The binder covered a mixed surface on its target, a CheW-like domain-containing protein from Sphingomonadaceae: an extended segment near the N-terminus, a largely nonpolar patch of β-strands, and loops toward the C-terminus. In the starting design, a 94-residue minibinder, the fourth strand paired with the N-terminal segment and the third helix lay across the patch. All structures and outcomes described here were computed, from predicted complexes assessed at their interface, and none was measured.

Target sequence: MLNENSHSLRPVTLKVAAVHGMVLDVDGKPCEVPWAAVHGISAGRVLMANDVWHLALAADIEIISDVRLAIVTEADRIWAPFTQILPKIFPQVPRVTVWGPQALTTPAPLSLYDRDDRASDGGEPFGAGRRLQ

Starting binder, the initial parent sequence: MSEETRRKLERIARTLEHLKDLGIEVEPRVAEEDGVEWVVLDVRSGDREVELSVRREGDELEWFLEVSPEDARRITAQDLLRLYYIARAAYAIL

Backbone model:
Amino acid sequence: MLNENSHSLRPVTLKVAAVHGMVLDVDGKPCEVPWAAVHGISAGRVLMANDVWHLALAADIEIISDVRLAIVTEADRIWAPFTQILPKIFPQVPRVTVWGPQALTTPAPLSLYDRDDRASDGGEPFGAGRRLQ
Amino acid sequence: MSEETRRKLERIARTLEHLKDLGIEVEPRVAEEDGVEWVVLDVRSGDREVELSVRREGDELEWFLEVSPEDARRITAQDLLRLYYIARAAYAIL
């Protein structure tokens, strides 16, 4: 059980994904964030309404001194611009057609980008993670 | 806590029991904050713990995390996808 010093985190919302950076909705306010602030990008699947699986991307992003978390699913309008721009910004991140099939068949998230190589050890995050094969 | 709510918590716990195979344990409970009822999922893996607060607001999932200050600096996108999966599973039952 967490103590009284726990930190409350609300996910932020990706509003714009452009070559020069992103705009995030951080607690109701727009915040311009460079791509260099992204620590990691992971792919997976989520079960949406009507028992439909959607692909999802999540990013952990440093804003000032905090790490904030964003998630984008196929249901979001930003999905196509975001998935299309990622390979242009992070060359190691391929197009959705490359990682999508594995993400749909694997319950564990796939690390697509890890600035500090944190995801190579499946023992640190919540449960085992996987790298894109 | 109502009987309906108790049954929903039991269903959430059973639905998420398969995560034990990945070393993840989830324990649902109810909490109230400022007159608003939340389902709180205590998510544990190894020596790490997250409190995942979830409620249904109309057709929308409202959720947030509570973590230690140390874990707030270390939580990753992989963690978020796993926690979102858990939140969506709870939401589907609420």
């Amino acid at each position: 059980m967490l103590n009284e010093n726990s930190h409350s985190l609300r996910p932020v919302t990706l509003k714009v994904a452009a070559v020069h950076g992103m705009v995030l909705d951080v607690d109701g306010k727009p915040c311009e964030v460079p791509w260099a602030a992204v620590h990691g990008i992971s792919a997976g699947r989520v079960l949406m309404a009507n028992d439909v699986w959607h692909l999802a991307l999540a990013a952990d992003i440093e804003i000032i001194s905090d790490v904030r978390l964003a998630i984008v699913t196929e249901a979001d309008r930003i999905w196509a611009p975001f998935t299309q721009i990622l390979p242009k910004i992070f060359p190691q991140v391929p197009r959705v057609t490359v990682w999508g099939p594995q993400a749909l068949t694997t319950p564990a998230p796939l690390s697509l980008y890890d600035r500090d190589d944190r995801a190579s050890d499946g023992g640190e995050p919540f449960g085992a993670g996987r790298r894109l094969q | 806590m109502s009987e309906e709510t108790r049954r929903k918590l039991e269903r959430i716990a059973r639905t998420l029991e398969h995560l034990k195979d990945l070393g993840i344990e989830v324990e649902p409970r109810v909490a109230e904050e400022d007159g608003v009822e939340w389902v709180v999922l205590d998510v544990r893996s190894g020596d790490r713990e997250v409190e995942l607060s979830v409620r249904r607001e109309g057709d929308e999932l409202e959720w947030f995390l509570e973590v230690s200050p140390e874990d707030a600096r270390r939580i990753t996108a992989q963690d978020l996808l796993r926690l979102y999966y858990i939140a969506r599973a709870a939401y589907a039952i609420l």

Round 1 tried Ser45Arg in the binder's second strand, and the model found it about as likely to bind as the parent sequence. Serine had rested against target Phe126 and hydrogen-bonded to the Gly127 backbone. Arginine stayed on Phe126, bonded to the Pro125 backbone and formed a salt bridge with Glu124. Binder Ala77, however, lost its hold on target Ile41 and Asp60, which may have offset the gain. The substitution was not kept.

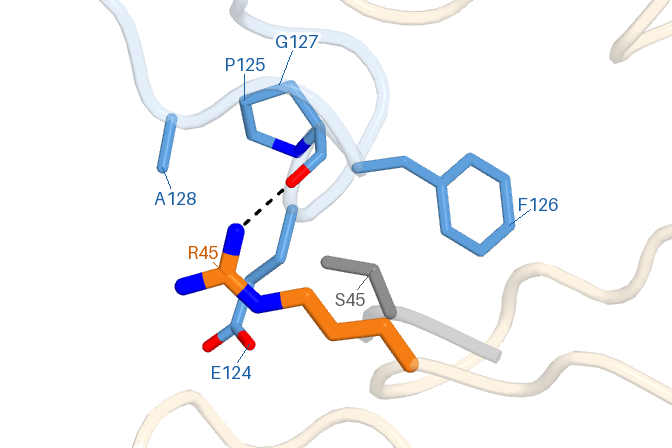
Ser45Arg beside target Glu124, Pro125 and Phe126, with the old side chain gray, the new one orange and target residues blue. These views use one predicted model apiece and draw its polar contacts as dashes; the text follows the consensus of the predictions, so the two can differ.

Round 2, Glu66His/Arg82Glu/Arg88Pro, was expected to be a far weaker binder and was dropped. The original residues had met target Ser8, the Ala128 backbone and Met48, respectively, but the variant could not be placed reliably. Proline may have disrupted the third helix, and the charge changes may also have mattered; their effects could not be separated.

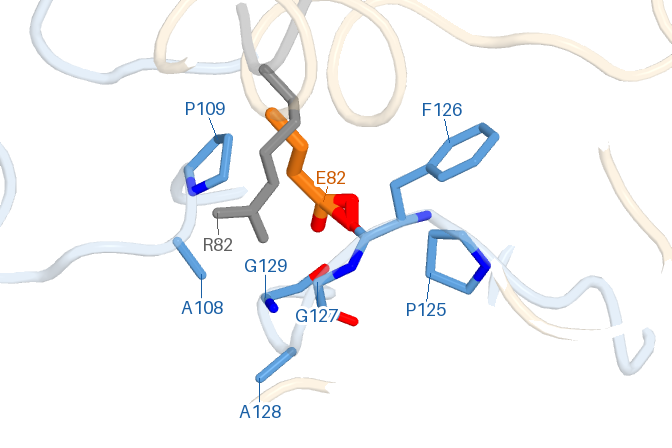
Arg82Glu near target Pro109, Phe126 and Ala128.

In round 3, Val50Phe/Ala72Phe/Tyr84Trp made binding less likely, by the model. Binder positions 50 and 84 kept their target partners, Phe126 and Val46/Ile71, while Phe72 reached beyond target His7 to Leu9 and Asp66. Elsewhere, binder Ile24 and Arg48 slipped off target Gly127 and Phe126. The added bulk may have disturbed the fit against that loop, though no single ring could be blamed. The parent sequence stood.

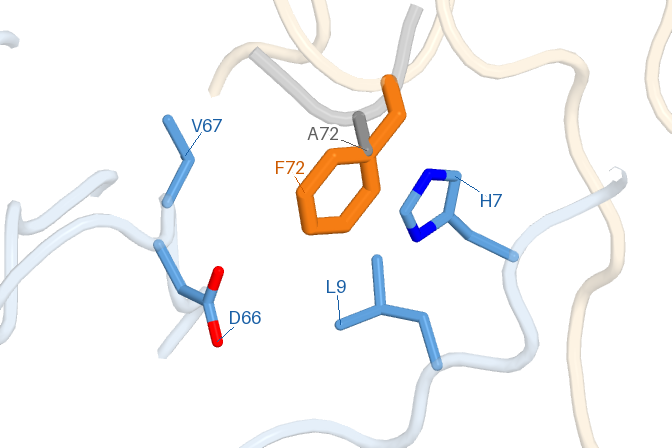
Ala72Phe with target His7, Leu9, Asp66 and Val67.

Round 4 introduced Leu81Ser in the third helix, giving a design predicted to be much less likely to bind. Leucine had nestled among target Ser42, Ala43, Ala56, Ala58, Ile71 and Pro109; with serine, no dependable complex emerged. A small polar side chain probably could not fill this mostly hydrophobic site, and leucine was retained.

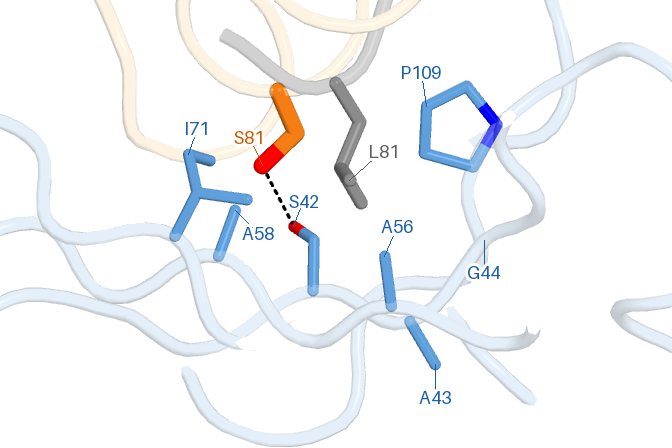
Leu81Ser among target Ala43, Ala56, Ala58, Ile71 and Pro109.

With Ala72Leu in the second helix, round 5 was expected to yield a stronger binder. Alanine had touched only target His7, whereas leucine also reached Leu9, plausibly burying more nonpolar surface beside the paired strands. Binder Pro69 also gained contact with His7, and binder Arg82 with target Pro109 and Phe126. This variant became the parent sequence.

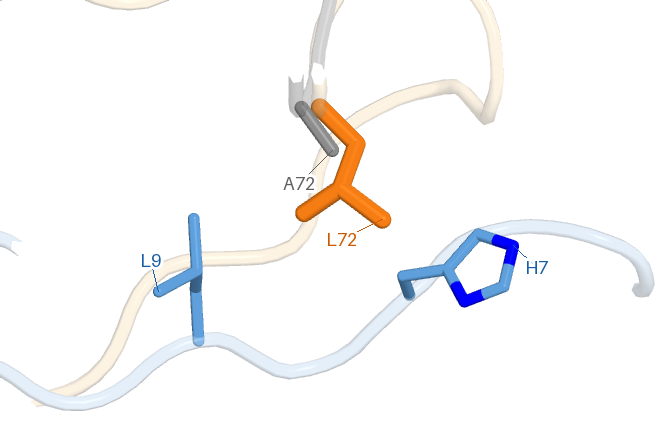
Ala72Leu next to target His7 and Leu9.

Round 6 made the same exchange in the third helix, Ala77Leu, and the predicted result was a far weaker binder. Alanine had sat against target Ala58 and Ala59. Leucine also touched Gly40, Ile41, Ser42 and Asp60, but the binder shifted, and its Ile24, Val43 and Ser45 all left target Phe126. The site apparently lacked room for leucine, so extra local contact came at the cost of the overall fit. Alanine stayed.

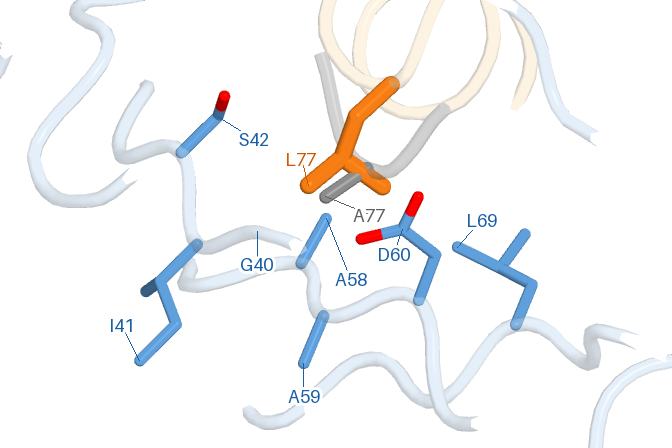
Ala77Leu with target Ile41, Ser42, Ala58, Ala59 and Asp60.

Tyr85Gln, in round 7, was more likely to bind, by the model. Tyrosine at this third-helix position had leaned on target Arg45, Trp53 and Pro107. Glutamine instead hydrogen-bonded to the backbones of Arg45 and Pro107, suggesting that accessible backbone groups here suited an amide better than a large ring. Binder Gln78 also regained a bond to the target Arg130 backbone. Gln85 joined Leu72 in the parent sequence.

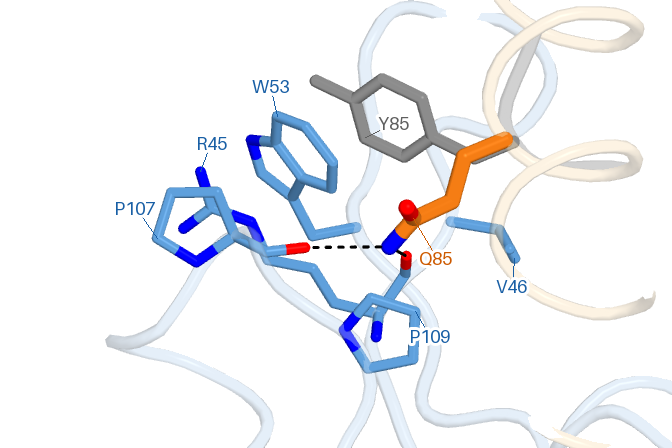
Tyr85Gln beside target Arg45, Trp53 and Pro107.

Round 8 combined Arg48Ile/Thr76Lys/Arg88Thr, which was expected to bind more weakly and was set aside. Ile48 added target Pro125 to its Phe126 contact, and Lys76 bonded to the backbone of target Arg118, where threonine had simply rested. Thr88 lost both the arginine's bond to the target Leu47 backbone and its contact with Met48. That shorter reach was a plausible cause, but it was not tested alone.

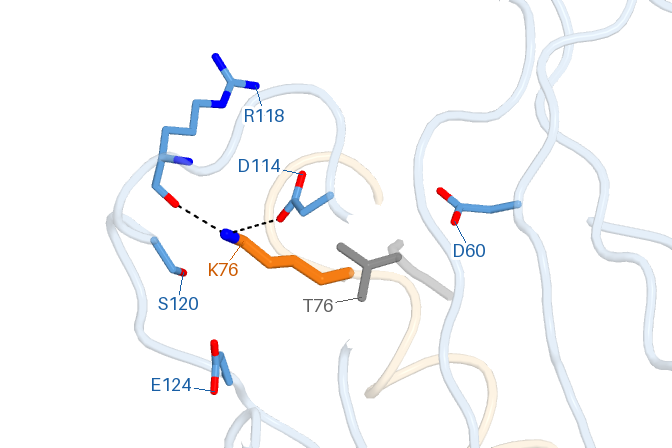
Thr76Lys near target Asp114, Arg118 and Glu124.

In round 9, Val67Met/Gln78Arg/Leu80Gly raised the modelled likelihood of binding. Met67 preserved the backbone pairing with target His7. Arg78 stayed against target Pro109, traded Leu110 and Ser111 for Ala119 and Gly129, and bonded to Ser42 through its own backbone. Gly80 gave up nearly all the leucine's packing against target Ala58, Leu69 and Ile71, while binder Ile75 and Ala77 picked up target Val67 and Asp60. The contacts did not clearly explain the gain, and all three substitutions entered the parent sequence together.

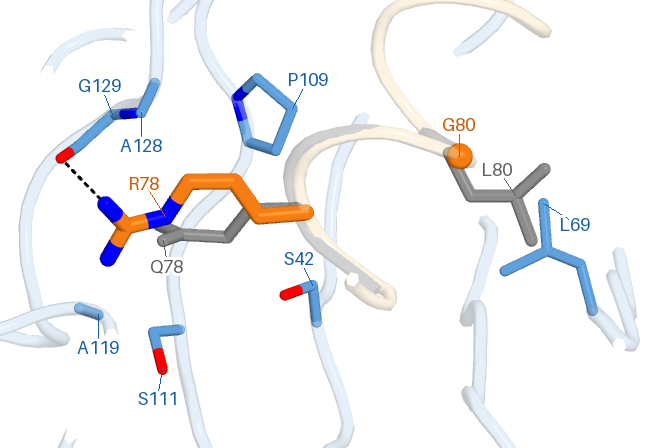
Gln78Arg/Leu80Gly with target Ser42, Leu69, Pro109, Ala119 and Gly129.

Round 10 tested Tyr84Arg in the third helix, and the model made it far less likely to bind. Tyrosine had covered target Val46, Ile71 and Thr73, while the arginine variant found no convincing binding arrangement. Burying a charge on this largely nonpolar face was probably too costly, and the substitution was discarded.

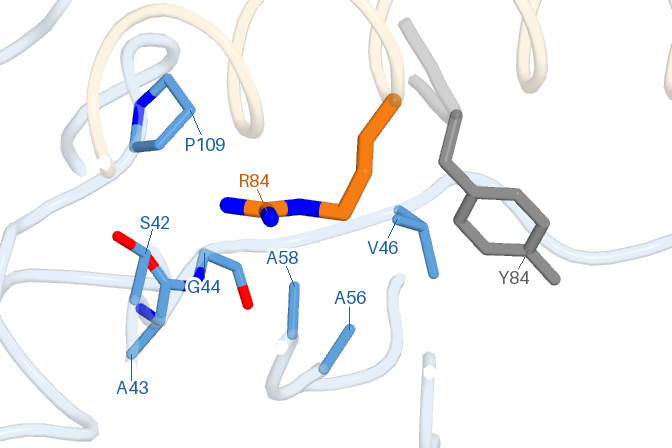
Tyr84Arg, overlaid on the parent's pose, near target Ala43, Val46, Ala56 and Ala58.

At the same position, Tyr84Ile left predicted binding about level in round 11. Isoleucine kept only target Ile71 from the tyrosine's partners, and small gains appeared nearby, including binder Leu81 against target Gly44. Set beside the arginine result, this suggested that hydrophobic character mattered more than the ring itself. The parent sequence kept tyrosine.

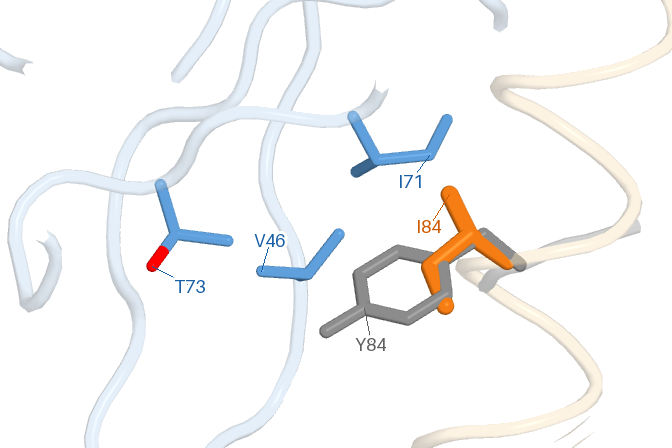
Tyr84Ile facing target Val46, Ile71 and Thr73.

Round 12, Glu49Tyr/Ala77Lys/Arg88Phe, was expected to be a much weaker binder and was not carried forward. Tyr49 still met target Met1 and Leu2, and Phe88 still met Met48. Lys77, though, left the alanine's site for target His39, Gly40 and a salt bridge with Asp114, while binder Leu65 and Ile75 lost target Leu9 and Val67. Crowding at position 77 would agree with round 6, although the other substitutions may have contributed.

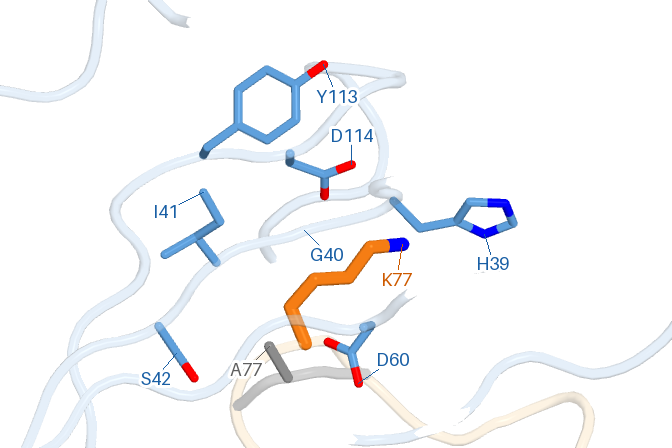
Ala77Lys with target His39, Gly40, Asp60 and Asp114.

Ala77Ser followed in round 13 and was about as likely to bind as the parent sequence, by the model. Serine kept the alanine's contacts with target Ile41, Ala58, Ala59 and Asp60 and added hydrogen bonds to Ile41, Ser42 and Asp60. It seemed small enough to fit, but the bonds may only have repaid the cost of stripping water from its hydroxyl. Alanine remained.

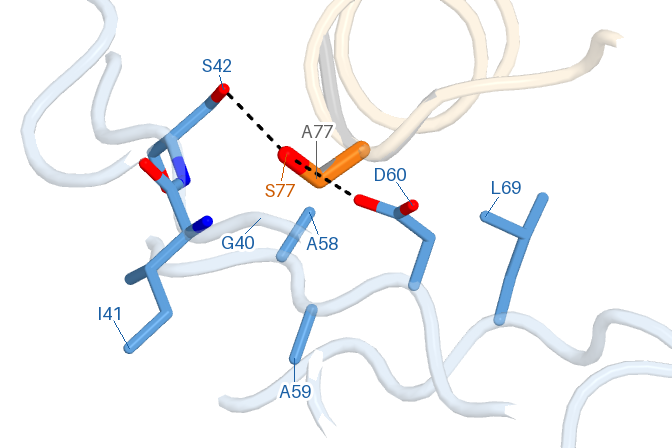
Ala77Ser among target Ile41, Ser42, Ala58 and Asp60.

Round 14 tried Leu72Phe, with little change in expected binding strength. Leucine by then touched only target Leu9; phenylalanine added His7 and Val67, but binder Leu65 and Ile75 lost their own contacts with Leu9 and Val67. The ring appeared to redistribute packing, and it was not adopted. Its tolerance here also hinted that Phe72 alone did not explain round 3.

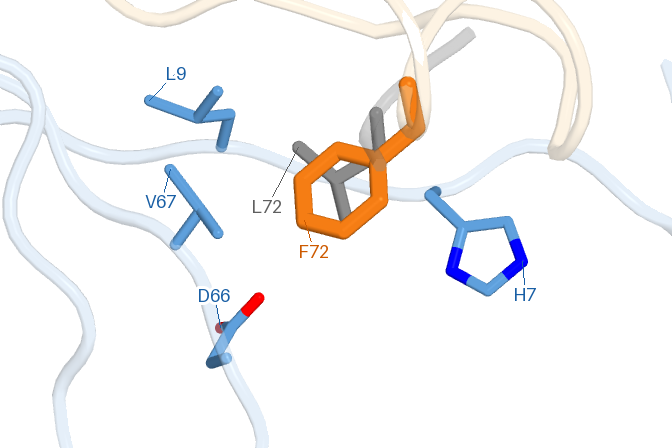
Leu72Phe beside target His7, Leu9 and Val67.

In round 15, Arg82Phe was neither clearly more nor less likely to bind in the model. The ring retained the arginine's contact with target Pro109 and added Pro125 and Phe126. Binder Ile24 and Leu83 meanwhile came off Phe126, so new nonpolar contacts probably just replaced old ones. The parent sequence was unchanged.

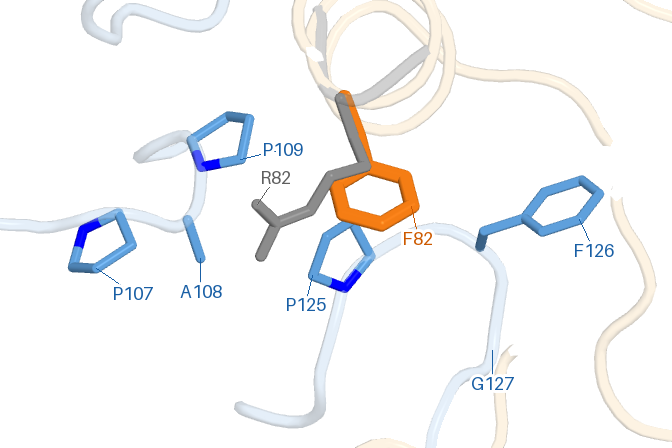
Arg82Phe with target Pro109, Pro125 and Phe126.

Round 16 placed Glu49Met in the third strand and gave a binder of similar predicted strength. Glutamate had lain against target Met1 and Leu2, whereas methionine only grazed Phe126. Binder Thr76 gained a hydrogen bond to target Glu124. Either such gains compensated or the tip of the target's N-terminus contributed little. Glutamate was kept.

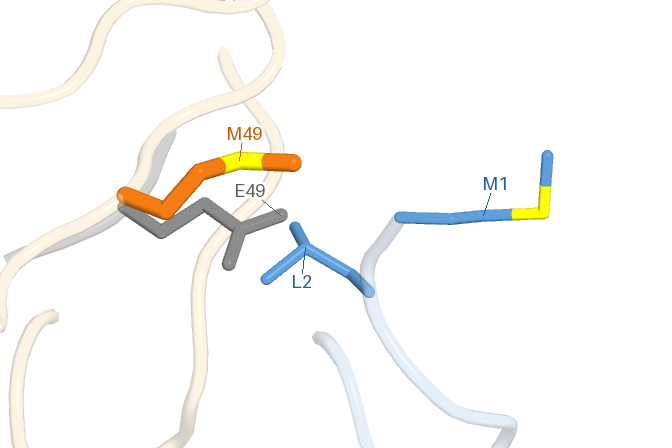
Glu49Met near target Met1 and Leu2.

The best design overall was the parent sequence from round 9, carrying Val67Met/Ala72Leu/Gln78Arg/Leu80Gly/Tyr85Gln. Its interface was predicted with confidence, and it was expected to be a far stronger binder than the start.

Final binder: MSEETRRKLERIARTLEHLKDLGIEVEPRVAEEDGVEWVVLDVRSGDREVELSVRREGDELEWFLEMSPEDLRRITARDGLRLYQIARAAYAIL

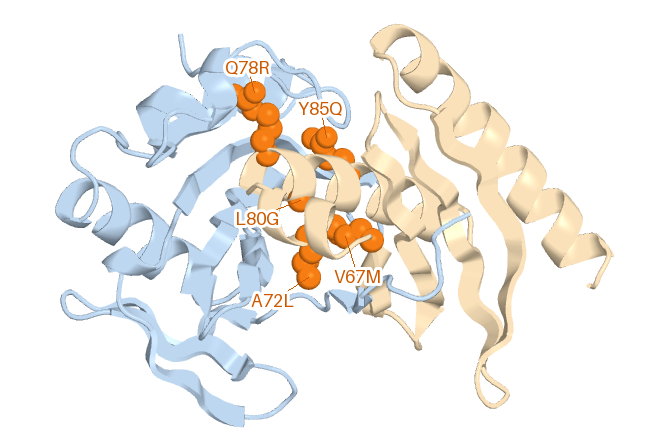
The whole final complex, with the target pale blue, the binder pale orange and side chains that differ from the start as orange spheres.

The predictions favored a binder that paired its backbone at positions 65 and 67 with target Leu9 and His7, gathered several side chains around target Phe126, and seated a helix on the nonpolar strands. On that helix they favored a small residue at 77, alanine or serine; leucine at 81; a hydrophobic group at 84, tyrosine or isoleucine; and glutamine at 85 to hydrogen-bond with the target backbone. Binder position 72 did best with a nonpolar side chain long enough to reach target Leu9. Met67, Arg78 and Gly80 were supported only as a set, and Arg88 only indirectly, since every combination that replaced it fared worse. The changes to avoid were bulk at 77, a small polar residue at 81, a positive charge at 84 and, probably, proline within the helix. Added contacts at 45 and 82, which came with losses elsewhere, brought no predicted benefit.